# Mutational analysis of a minibinder against AlpA

The target is the putative DNA-binding transcriptional regulator AlpA from Actinomycetes.

Target sequence: MTTRTRLVCRCGGAIRPRRYLTIPELCEDLDITRSTYYDWRRTGKAPRSRRLPNGSIRIDRDVYEAWLDTLIEEDN

Starting binder sequence: MDEKVVKAFLNMKEKLEKEGKKEVIERFPDFFEKLKKLYEEGGAEAAMEFLENMDDDTFDSLMYGVTEFADILGKDNFKILIEFADRRAKS

Computed backbone of the complex, before any changes:
Amino acid sequence: MTTRTRLVCRCGGAIRPRRYLTIPELCEDLDITRSTYYDWRRTGKAPRSRRLPNGSIRIDRDVYEAWLDTLIEEDN
Amino acid sequence: MDEKVVKAFLNMKEKLEKEGKKEVIERFPDFFEKLKKLYEEGGAEAAMEFLENMDDDTFDSLMYGVTEFADILGKDNFKILIEFADRRAKS
Repeated sequence: MTTRTRLVCRCGGAIRPRRYLTIPELCEDLDITRSTYYDWRRTGKAPRSRRLPNGSIRIDRDVYEAWLDTLIEEDN
Repeated sequence: MDEKVVKAFLNMKEKLEKEGKKEVIERFPDFFEKLKKLYEEGGAEAAMEFLENMDDDTFDSLMYGVTEFADILGKDNFKILIEFADRRAKS
């Protein structure tokens, strides 16, 4: 049995990473410009996102990470 | 450049109204009327000051809508607006 560690938040961990990113945070994490991000949105290449009831845009961290996985190139 | 950005946003409002997309405009109820008033009363300089001083969350919500209706807006206006988003992010 693995020890309960700081790697598993649901095991009563005290620290939780934020569940979502804002658009500026996503652009910073990827080191891209806003125009690159918005062009990806226009062409259907950007990760899925949510519009909150107040209009704010958020990208779920789980969705972002899954989207990153789709970008992995395979060594052949 | 400045006047082209303001006109691109106002043109977006006009095109959305023509296409019967009033609900989209109402999503941003203060934005379009405030931009238009500032432009009419203080020209491009006043309107651009407003656009540059918006908080990121509000601005990105607006730009998210811009991408949603890029086909209605047209390629040239869309490019103008996303290039402005880059300028704004650099401060």

All structures and binding outcomes here are computer predictions, not measurements.

## 1. T67A

If the binder is given T67A, it is predicted to bind the target far better. Thr67, in the binder's fifth helix, lies against Tyr38 and Arg41 on a target helix and hydrogen bonds to Arg41. Alanine keeps only the Tyr38 contact. Nearby, binder Phe78 gains contact with target Tyr38 and Asp39, while binder Ala85 leaves Tyr38. The smaller side chain may let the helices settle together more comfortably. This variant becomes the current lead.

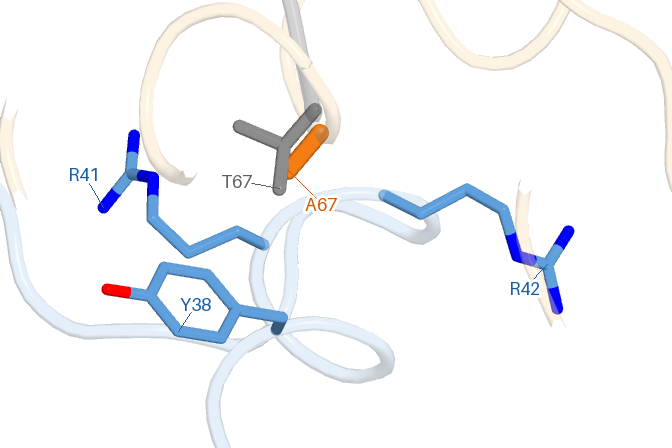
T67A beside target Tyr38, Arg41 and Arg42, with the old side chain in gray, the new one in orange and target residues in blue. Throughout, dashed lines are the polar contacts of just the one model drawn; the discussion ignores those that don't recur across predictions.

## 2. S61D

Once S61D is in the sequence, affinity is predicted to be much lower. Binder Ser61, in the fifth helix, hydrogen bonds to Arg51 and the Gly55 backbone on the target's strands. Aspartate forms a salt bridge with Arg51 but merely rests against Gly55. Unlike serine, it has no hydroxyl to donate a hydrogen bond, which may outweigh the new charge pair. Ser61 stays.

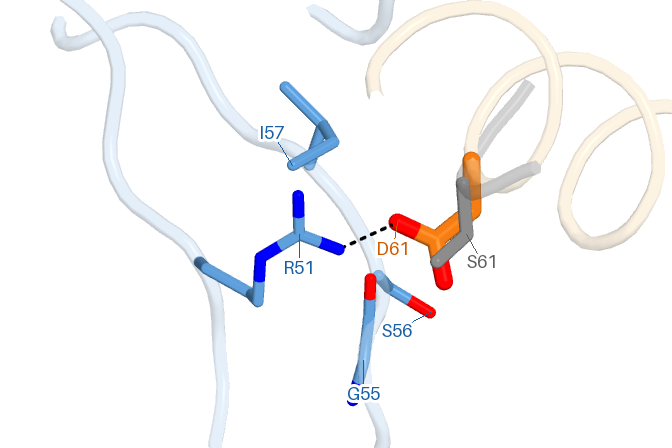
S61D with target Arg51, Gly55, Ser56 and Ile57.

## 3. D60N

Benchmarked against the current lead, the D60N variant ranks about equally for predicted binding. Asp60, in the binder's fifth helix, touches target Ile23 and hydrogen bonds to target Tyr38. Asparagine keeps only the hydrogen bond, while binder Ile82 and Ala85 gain contact with Tyr38. The negative charge appears dispensable here, but the mutation is not adopted.

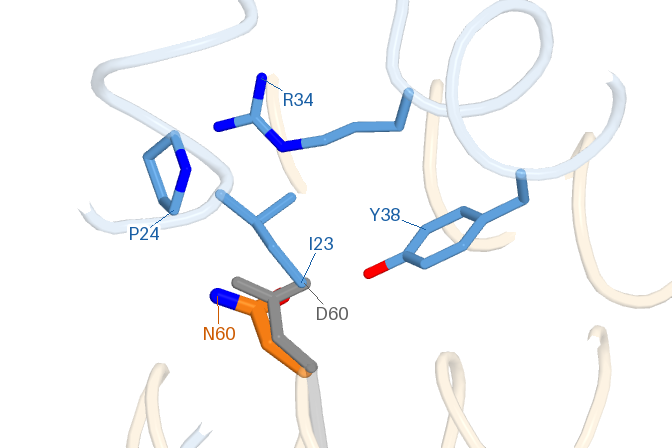
D60N with target Ile23, Pro24, Arg34 and Tyr38.

## 4. D60P

With D60P, the binder is expected to bind far worse. Binder Asp60 engages target Ile23 and Tyr38, whereas the proline variant cannot be placed reliably on the target, so its contacts are unknown. Proline lacks a backbone amide hydrogen and may distort the fifth helix. The current lead stands.

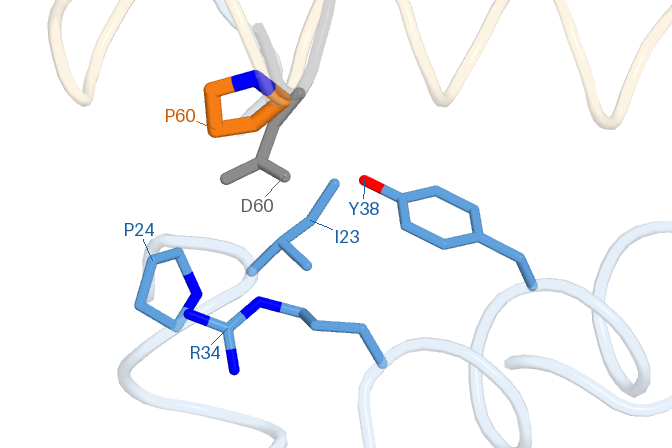
D60P overlaid on the earlier design's pose, with target Ile23, Pro24, Arg34 and Tyr38.

## 5. M63Y

Once M63Y is introduced, predicted affinity drops sharply. Both side chains reach from the binder's fifth helix to target Tyr38. However, binder Phe78 loses target Asp39, and binder Asp86 loses its hydrogen bond to the backbone of target Arg34. A rigid ring may fit less readily than flexible methionine and displace the sixth helix, which carries both affected binder residues. Met63 is retained.

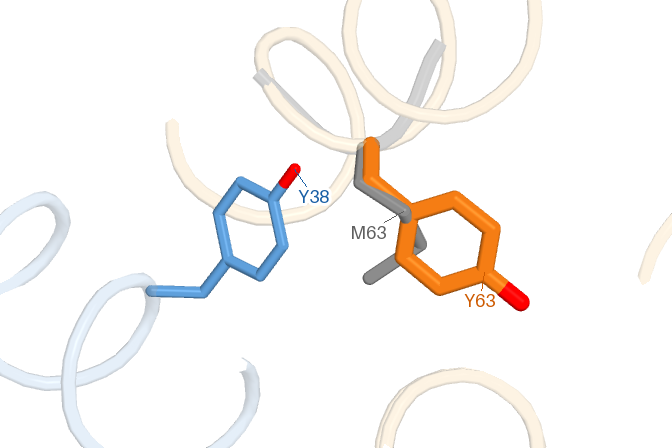
M63Y beside target Tyr38.

## 6. D60Y

Compared with the current lead, the D60Y variant ranks far lower for predicted binding. The new tyrosine keeps target Ile23, reaches target Pro24 and Arg34, and hydrogen bonds to Arg34 in place of target Tyr38. Binder Ile82 gains contact with Tyr38, while binder Phe78 loses target Asp39. The extra bulk, or the loss of a hydrogen bond that asparagine preserves, may be responsible. Asp60 stays.

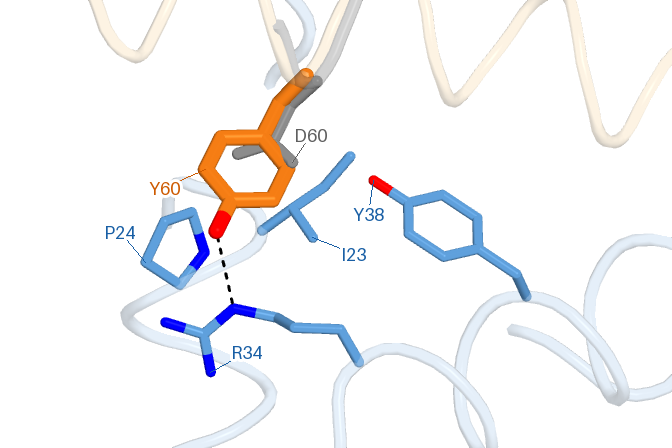
D60Y with target Ile23, Pro24, Arg34 and Tyr38.

## 7. T58D

If the binder is given T58D, it is predicted to bind about as well as before. Neither side chain at this fifth-helix position makes lasting contact with the target. Added negative charge seems to offer little without a partner, and the mutation is not kept.

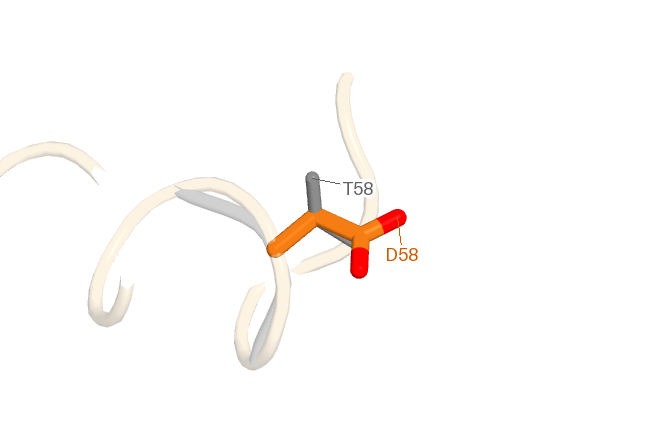
T58D, with no target residue close enough to be drawn.

## 8. G65D

Once G65D is in the sequence, affinity is expected to be higher. Gly65, in the binder's fifth helix, only grazes target Arg51, whereas aspartate forms a salt bridge with it. Binder Glu68 also gains a salt bridge to target Arg41, although binder Phe78 leaves target Tyr38. Better charge pairing with this basic surface plausibly explains the gain. The current lead now carries T67A and G65D.

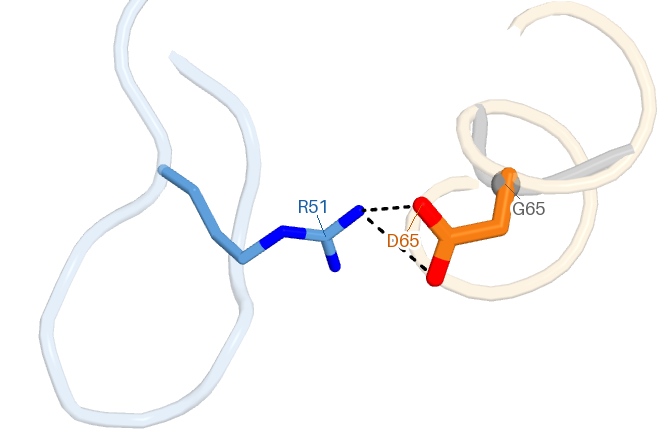
G65D beside target Arg51.

## 9. F78L

Against the current lead, the F78L variant ranks far lower for modelled binding. Phe78, in the binder's sixth helix, lies across target Asp39 and Arg42, while leucine reaches only Arg42. A salt bridge appears between binder Asp60 and target Arg34 but evidently does not compensate. The broad aromatic ring probably covers this part of the target helix better, and Phe78 is kept.

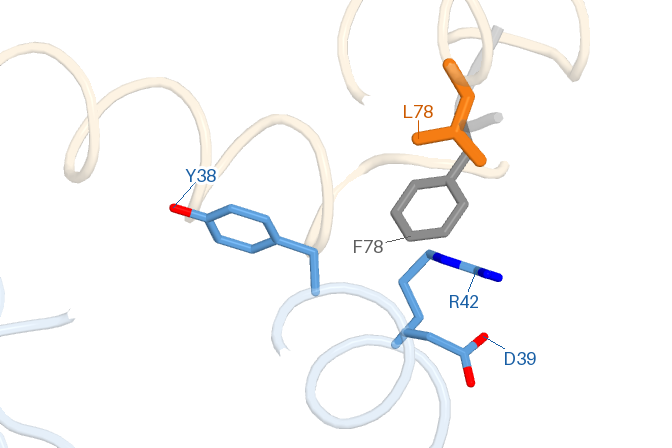
F78L with target Tyr38, Asp39 and Arg42.

## 10. A67W

If the binder carries A67W, it is expected to bind far worse. In the current lead, Ala67 nestles against target Tyr38 and Arg41. The tryptophan variant yields no dependable bound arrangement, so its contacts cannot be compared. A shortage of room is a reasonable inference, consistent with alanine's advantage over threonine. Ala67 remains.

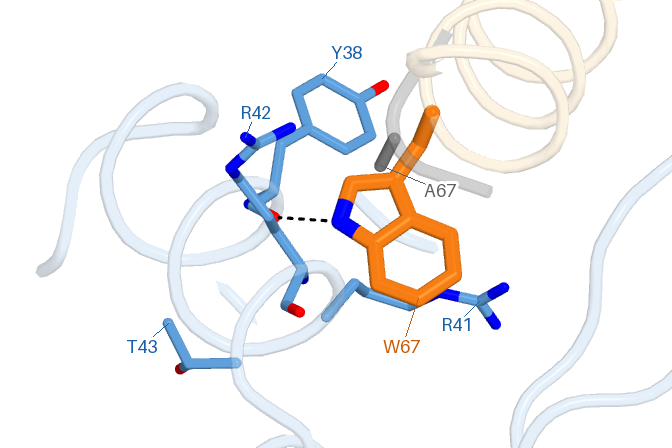
A67W with target Tyr38, Arg41, Arg42 and Thr43.

## 11. D57Y

With D57Y in place, predicted affinity is lower. Asp57, early in the binder's fifth helix, forms a salt bridge with Arg58 on a target strand. Tyrosine finds no consistent partner, although binder Phe78 regains target Tyr38. The lost charge pair is the likeliest cause, and the mutation is dropped.

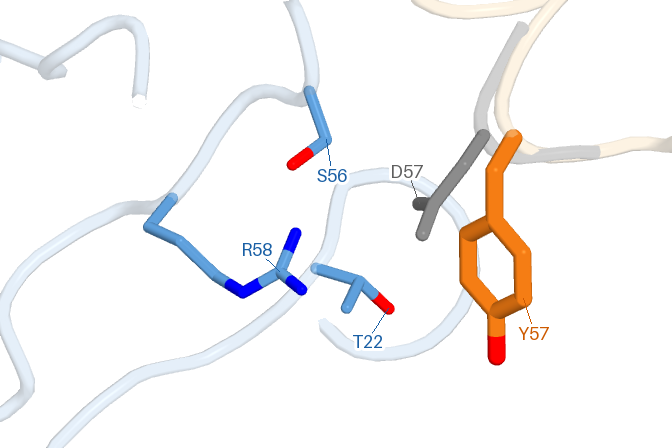
D57Y with target Thr22, Ser56 and Arg58.

## 12. A70S and I82A

Benchmarked against the current lead, the variant with A70S and I82A ranks about equally for predicted binding. Binder position 70, in the fifth helix, still touches target Arg42, and position 82, in the sixth, still touches target Ser35. Binder Phe78 adds a contact with target Tyr38. Both sites appear tolerant, though opposing effects could cancel. Neither mutation is carried forward.

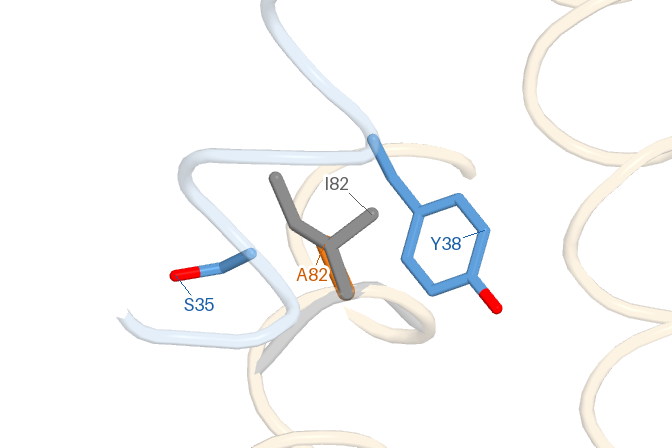
I82A with target Ser35 and Tyr38.

## 13. D65E

Once D65E is in the sequence, affinity is predicted to be lower. Both acids form a salt bridge with target Arg51, so the contacts do not explain the difference. Glutamate's longer, more flexible side chain may cost more to hold in place. The binder keeps Asp65.

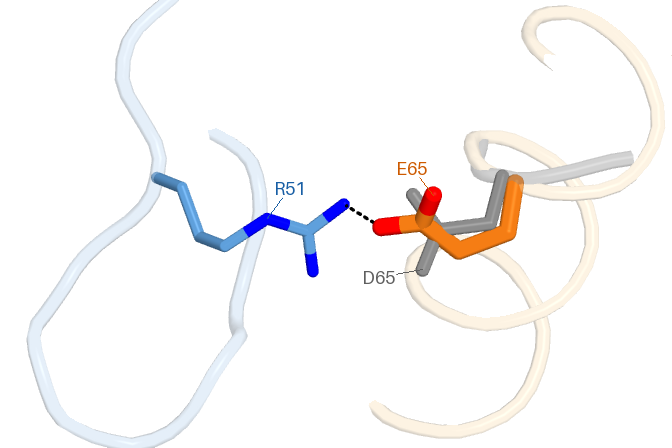
D65E beside target Arg51.

## 14. M63I and D86E

Given M63I and D86E together, the binder is predicted to bind far worse. Isoleucine preserves the contact with target Tyr38. Asp86, in the binder's sixth helix, hydrogen bonds to the backbone of target Arg34 and Ser35 and to the Ser35 side chain; glutamate keeps these bonds and also touches target Thr33.

The losses lie elsewhere: binder Asp60 releases target Ile23 and Tyr38, and binder Phe78 releases target Asp39. Branching at position 63 or extra length at 86 could shift the helices, but the effects cannot be separated. Both mutations are dropped.

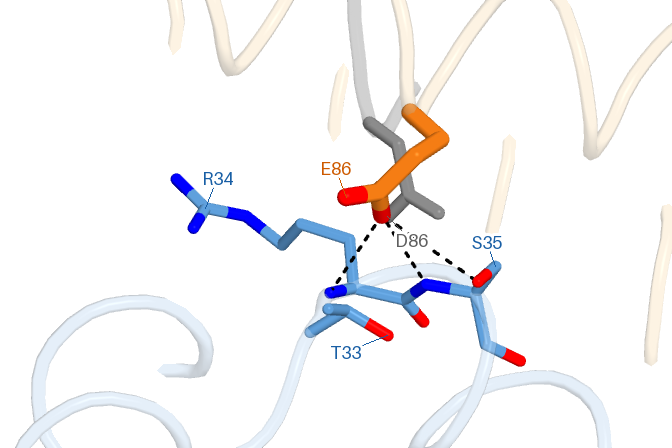
D86E with target Thr33, Arg34 and Ser35.

## 15. Y64D

Relative to the current lead, the Y64D variant ranks about the same for computed binding. Tyr64, in the binder's fifth helix, hydrogen bonds to target Arg41 and Ser49 and rests against target Arg41 and Ile57. Aspartate keeps Ile57 and forms salt bridges with target Arg41 and Arg51, while target Tyr38 gains binder Phe78 and loses binder Ala67. The charge pairs may roughly offset the lost tyrosine contacts. The lead is unchanged.

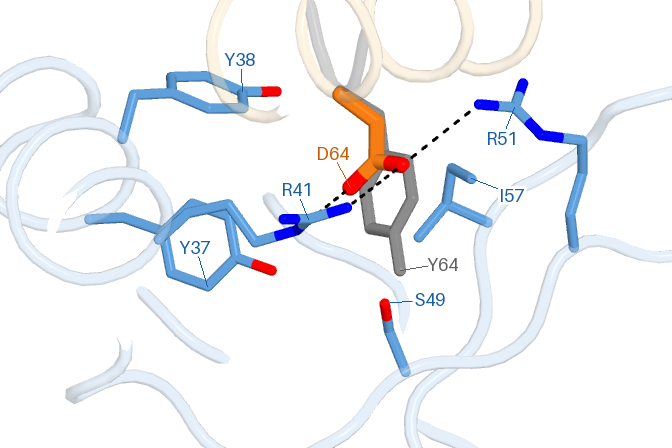
Y64D with target residues including Arg41, Ser49, Arg51 and Ile57.

## 16. A67Q

If the binder is given A67Q, it is predicted to bind worse. Glutamine adds target Arg42 to alanine's contacts with Tyr38 and Arg41. Binder Asp56 and Asp60 now touch target Pro24, and binder Asp57 touches target Thr22. However, binder Ser61 loses its hydrogen bonds to target Arg51 and Gly55, and binder Ala70 leaves Arg42. The larger side chain may tilt the fifth helix, trading specific bonds for less useful contacts. Ala67 stays.

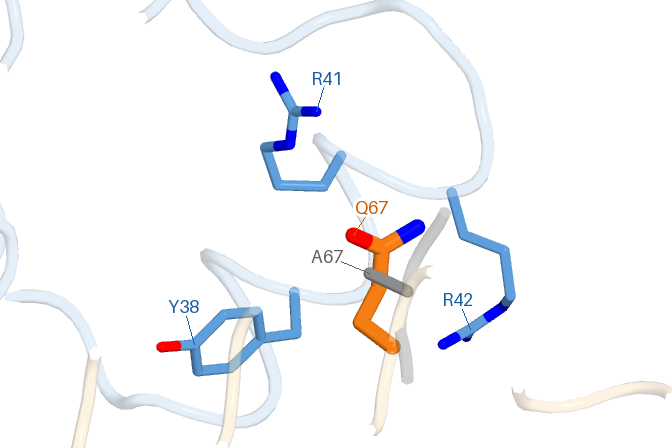
A67Q with target Tyr38, Arg41 and Arg42.

## 17. Y64S and E68D

Once Y64S and E68D are in the sequence, affinity is expected to be higher. Binder Ser64 still touches target Arg41 and Ile57 but lacks tyrosine's hydrogen bonds to target Arg41 and Ser49. One helical turn along, binder Asp68 preserves glutamate's salt bridge to Arg41. No new contact explains the gain. Shorter side chains may fit better around Arg41, but neither mutation can be credited alone. Both enter the current lead.

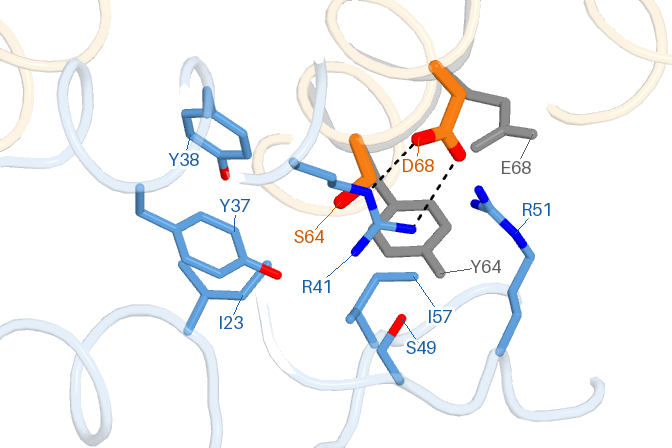
Y64S and E68D with target residues including Tyr38, Arg41, Ser49, Arg51 and Ile57.

## 18. S61R and D86G

Benchmarked against the current lead, the variant with S61R and D86G ranks far lower for predicted binding. Binder Arg61 gives up serine's hydrogen bonds to target Arg51 and Gly55, instead bonding to the target's Asn54 backbone and lying against Gly55 and Ser56. Binder Gly86 loses aspartate's bonds to target Arg34 and Ser35 and only brushes Ser35.

Binder Asp60 and Asp68 gain salt bridges to target Arg34 and Arg51, respectively, while binder Asp57 no longer rests against target Ser56 and binder Phe78 leaves target Asp39. Disrupting both hydrogen-bonding sites probably explains the decline, though each mutation's share is unknown. Neither is kept.

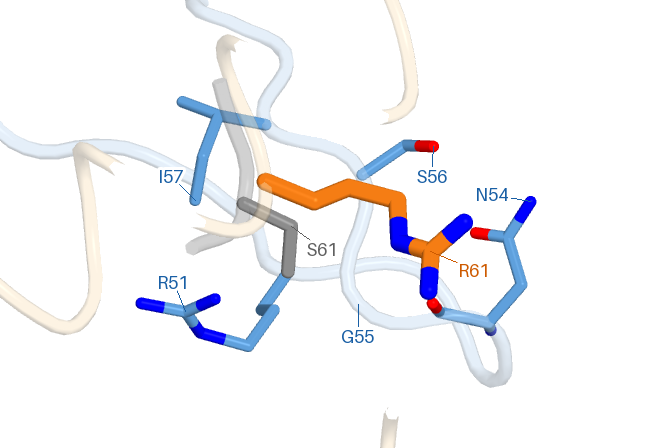
S61R with target Arg51, Asn54, Gly55, Ser56 and Ile57.

## 19. I80T

If the binder is given I80T, it is expected to bind much as before. Neither isoleucine nor the smaller, more polar threonine at this sixth-helix position engages the target consistently, which probably explains the indifference. The current lead stands.

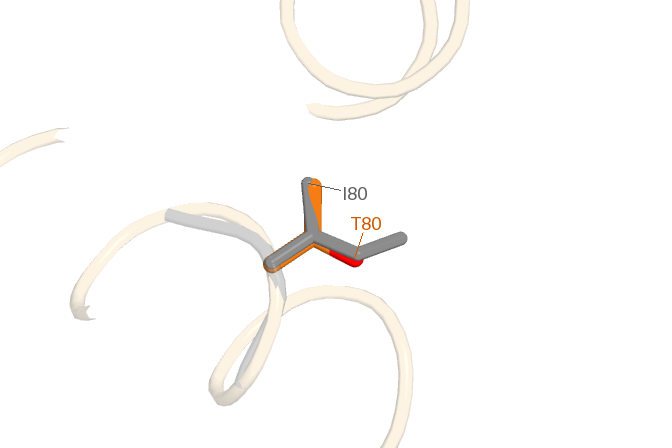
I80T, with no target residue near enough to be drawn.

## Final design and target preferences

The best design is variant 17, which carries Y64S, G65D, T67A and E68D. It is predicted to bind far better than the starting binder, and its interface is modelled with confidence.

Final binder sequence: MDEKVVKAFLNMKEKLEKEGKKEVIERFPDFFEKLKKLYEEGGAEAAMEFLENMDDDTFDSLMSDVADFADILGKDNFKILIEFADRRAKS

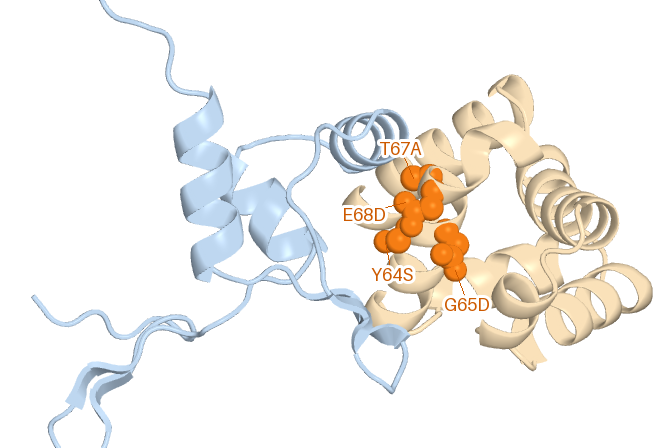
The whole final complex, with the target in pale blue, the binder in pale orange and side chains that differ from the start as orange spheres.

The predictions favor a binder whose fifth helix meets the target's arginines with short acidic side chains: Asp57 for target Arg58, Asp65 for target Arg51 and Asp68 for target Arg41. Placement matters, since aspartate adds nothing at position 58 and is strongly disfavored at 61, where serine hydrogen bonds to the target's strands.

Around target Tyr38 and Arg41, they favor a small alanine at binder position 67, flexible methionine at 63, and aspartate or asparagine at 60 to hydrogen bond with Tyr38. Position 64 does not need a ring. On the binder's sixth helix, they favor aromatic Phe78 against target Asp39 and Arg42, and probably Asp86 against target Arg34 and Ser35, although position 86 is changed only in paired mutations.

The changes to avoid, by these predictions, are larger residues at binder position 67, proline or tyrosine at 60, tyrosine at 57 or 63, glutamate at 65 and leucine at 78. Extra contacts appear to be worth less than a close fit that preserves the hydrogen bonds and salt bridges on this surface.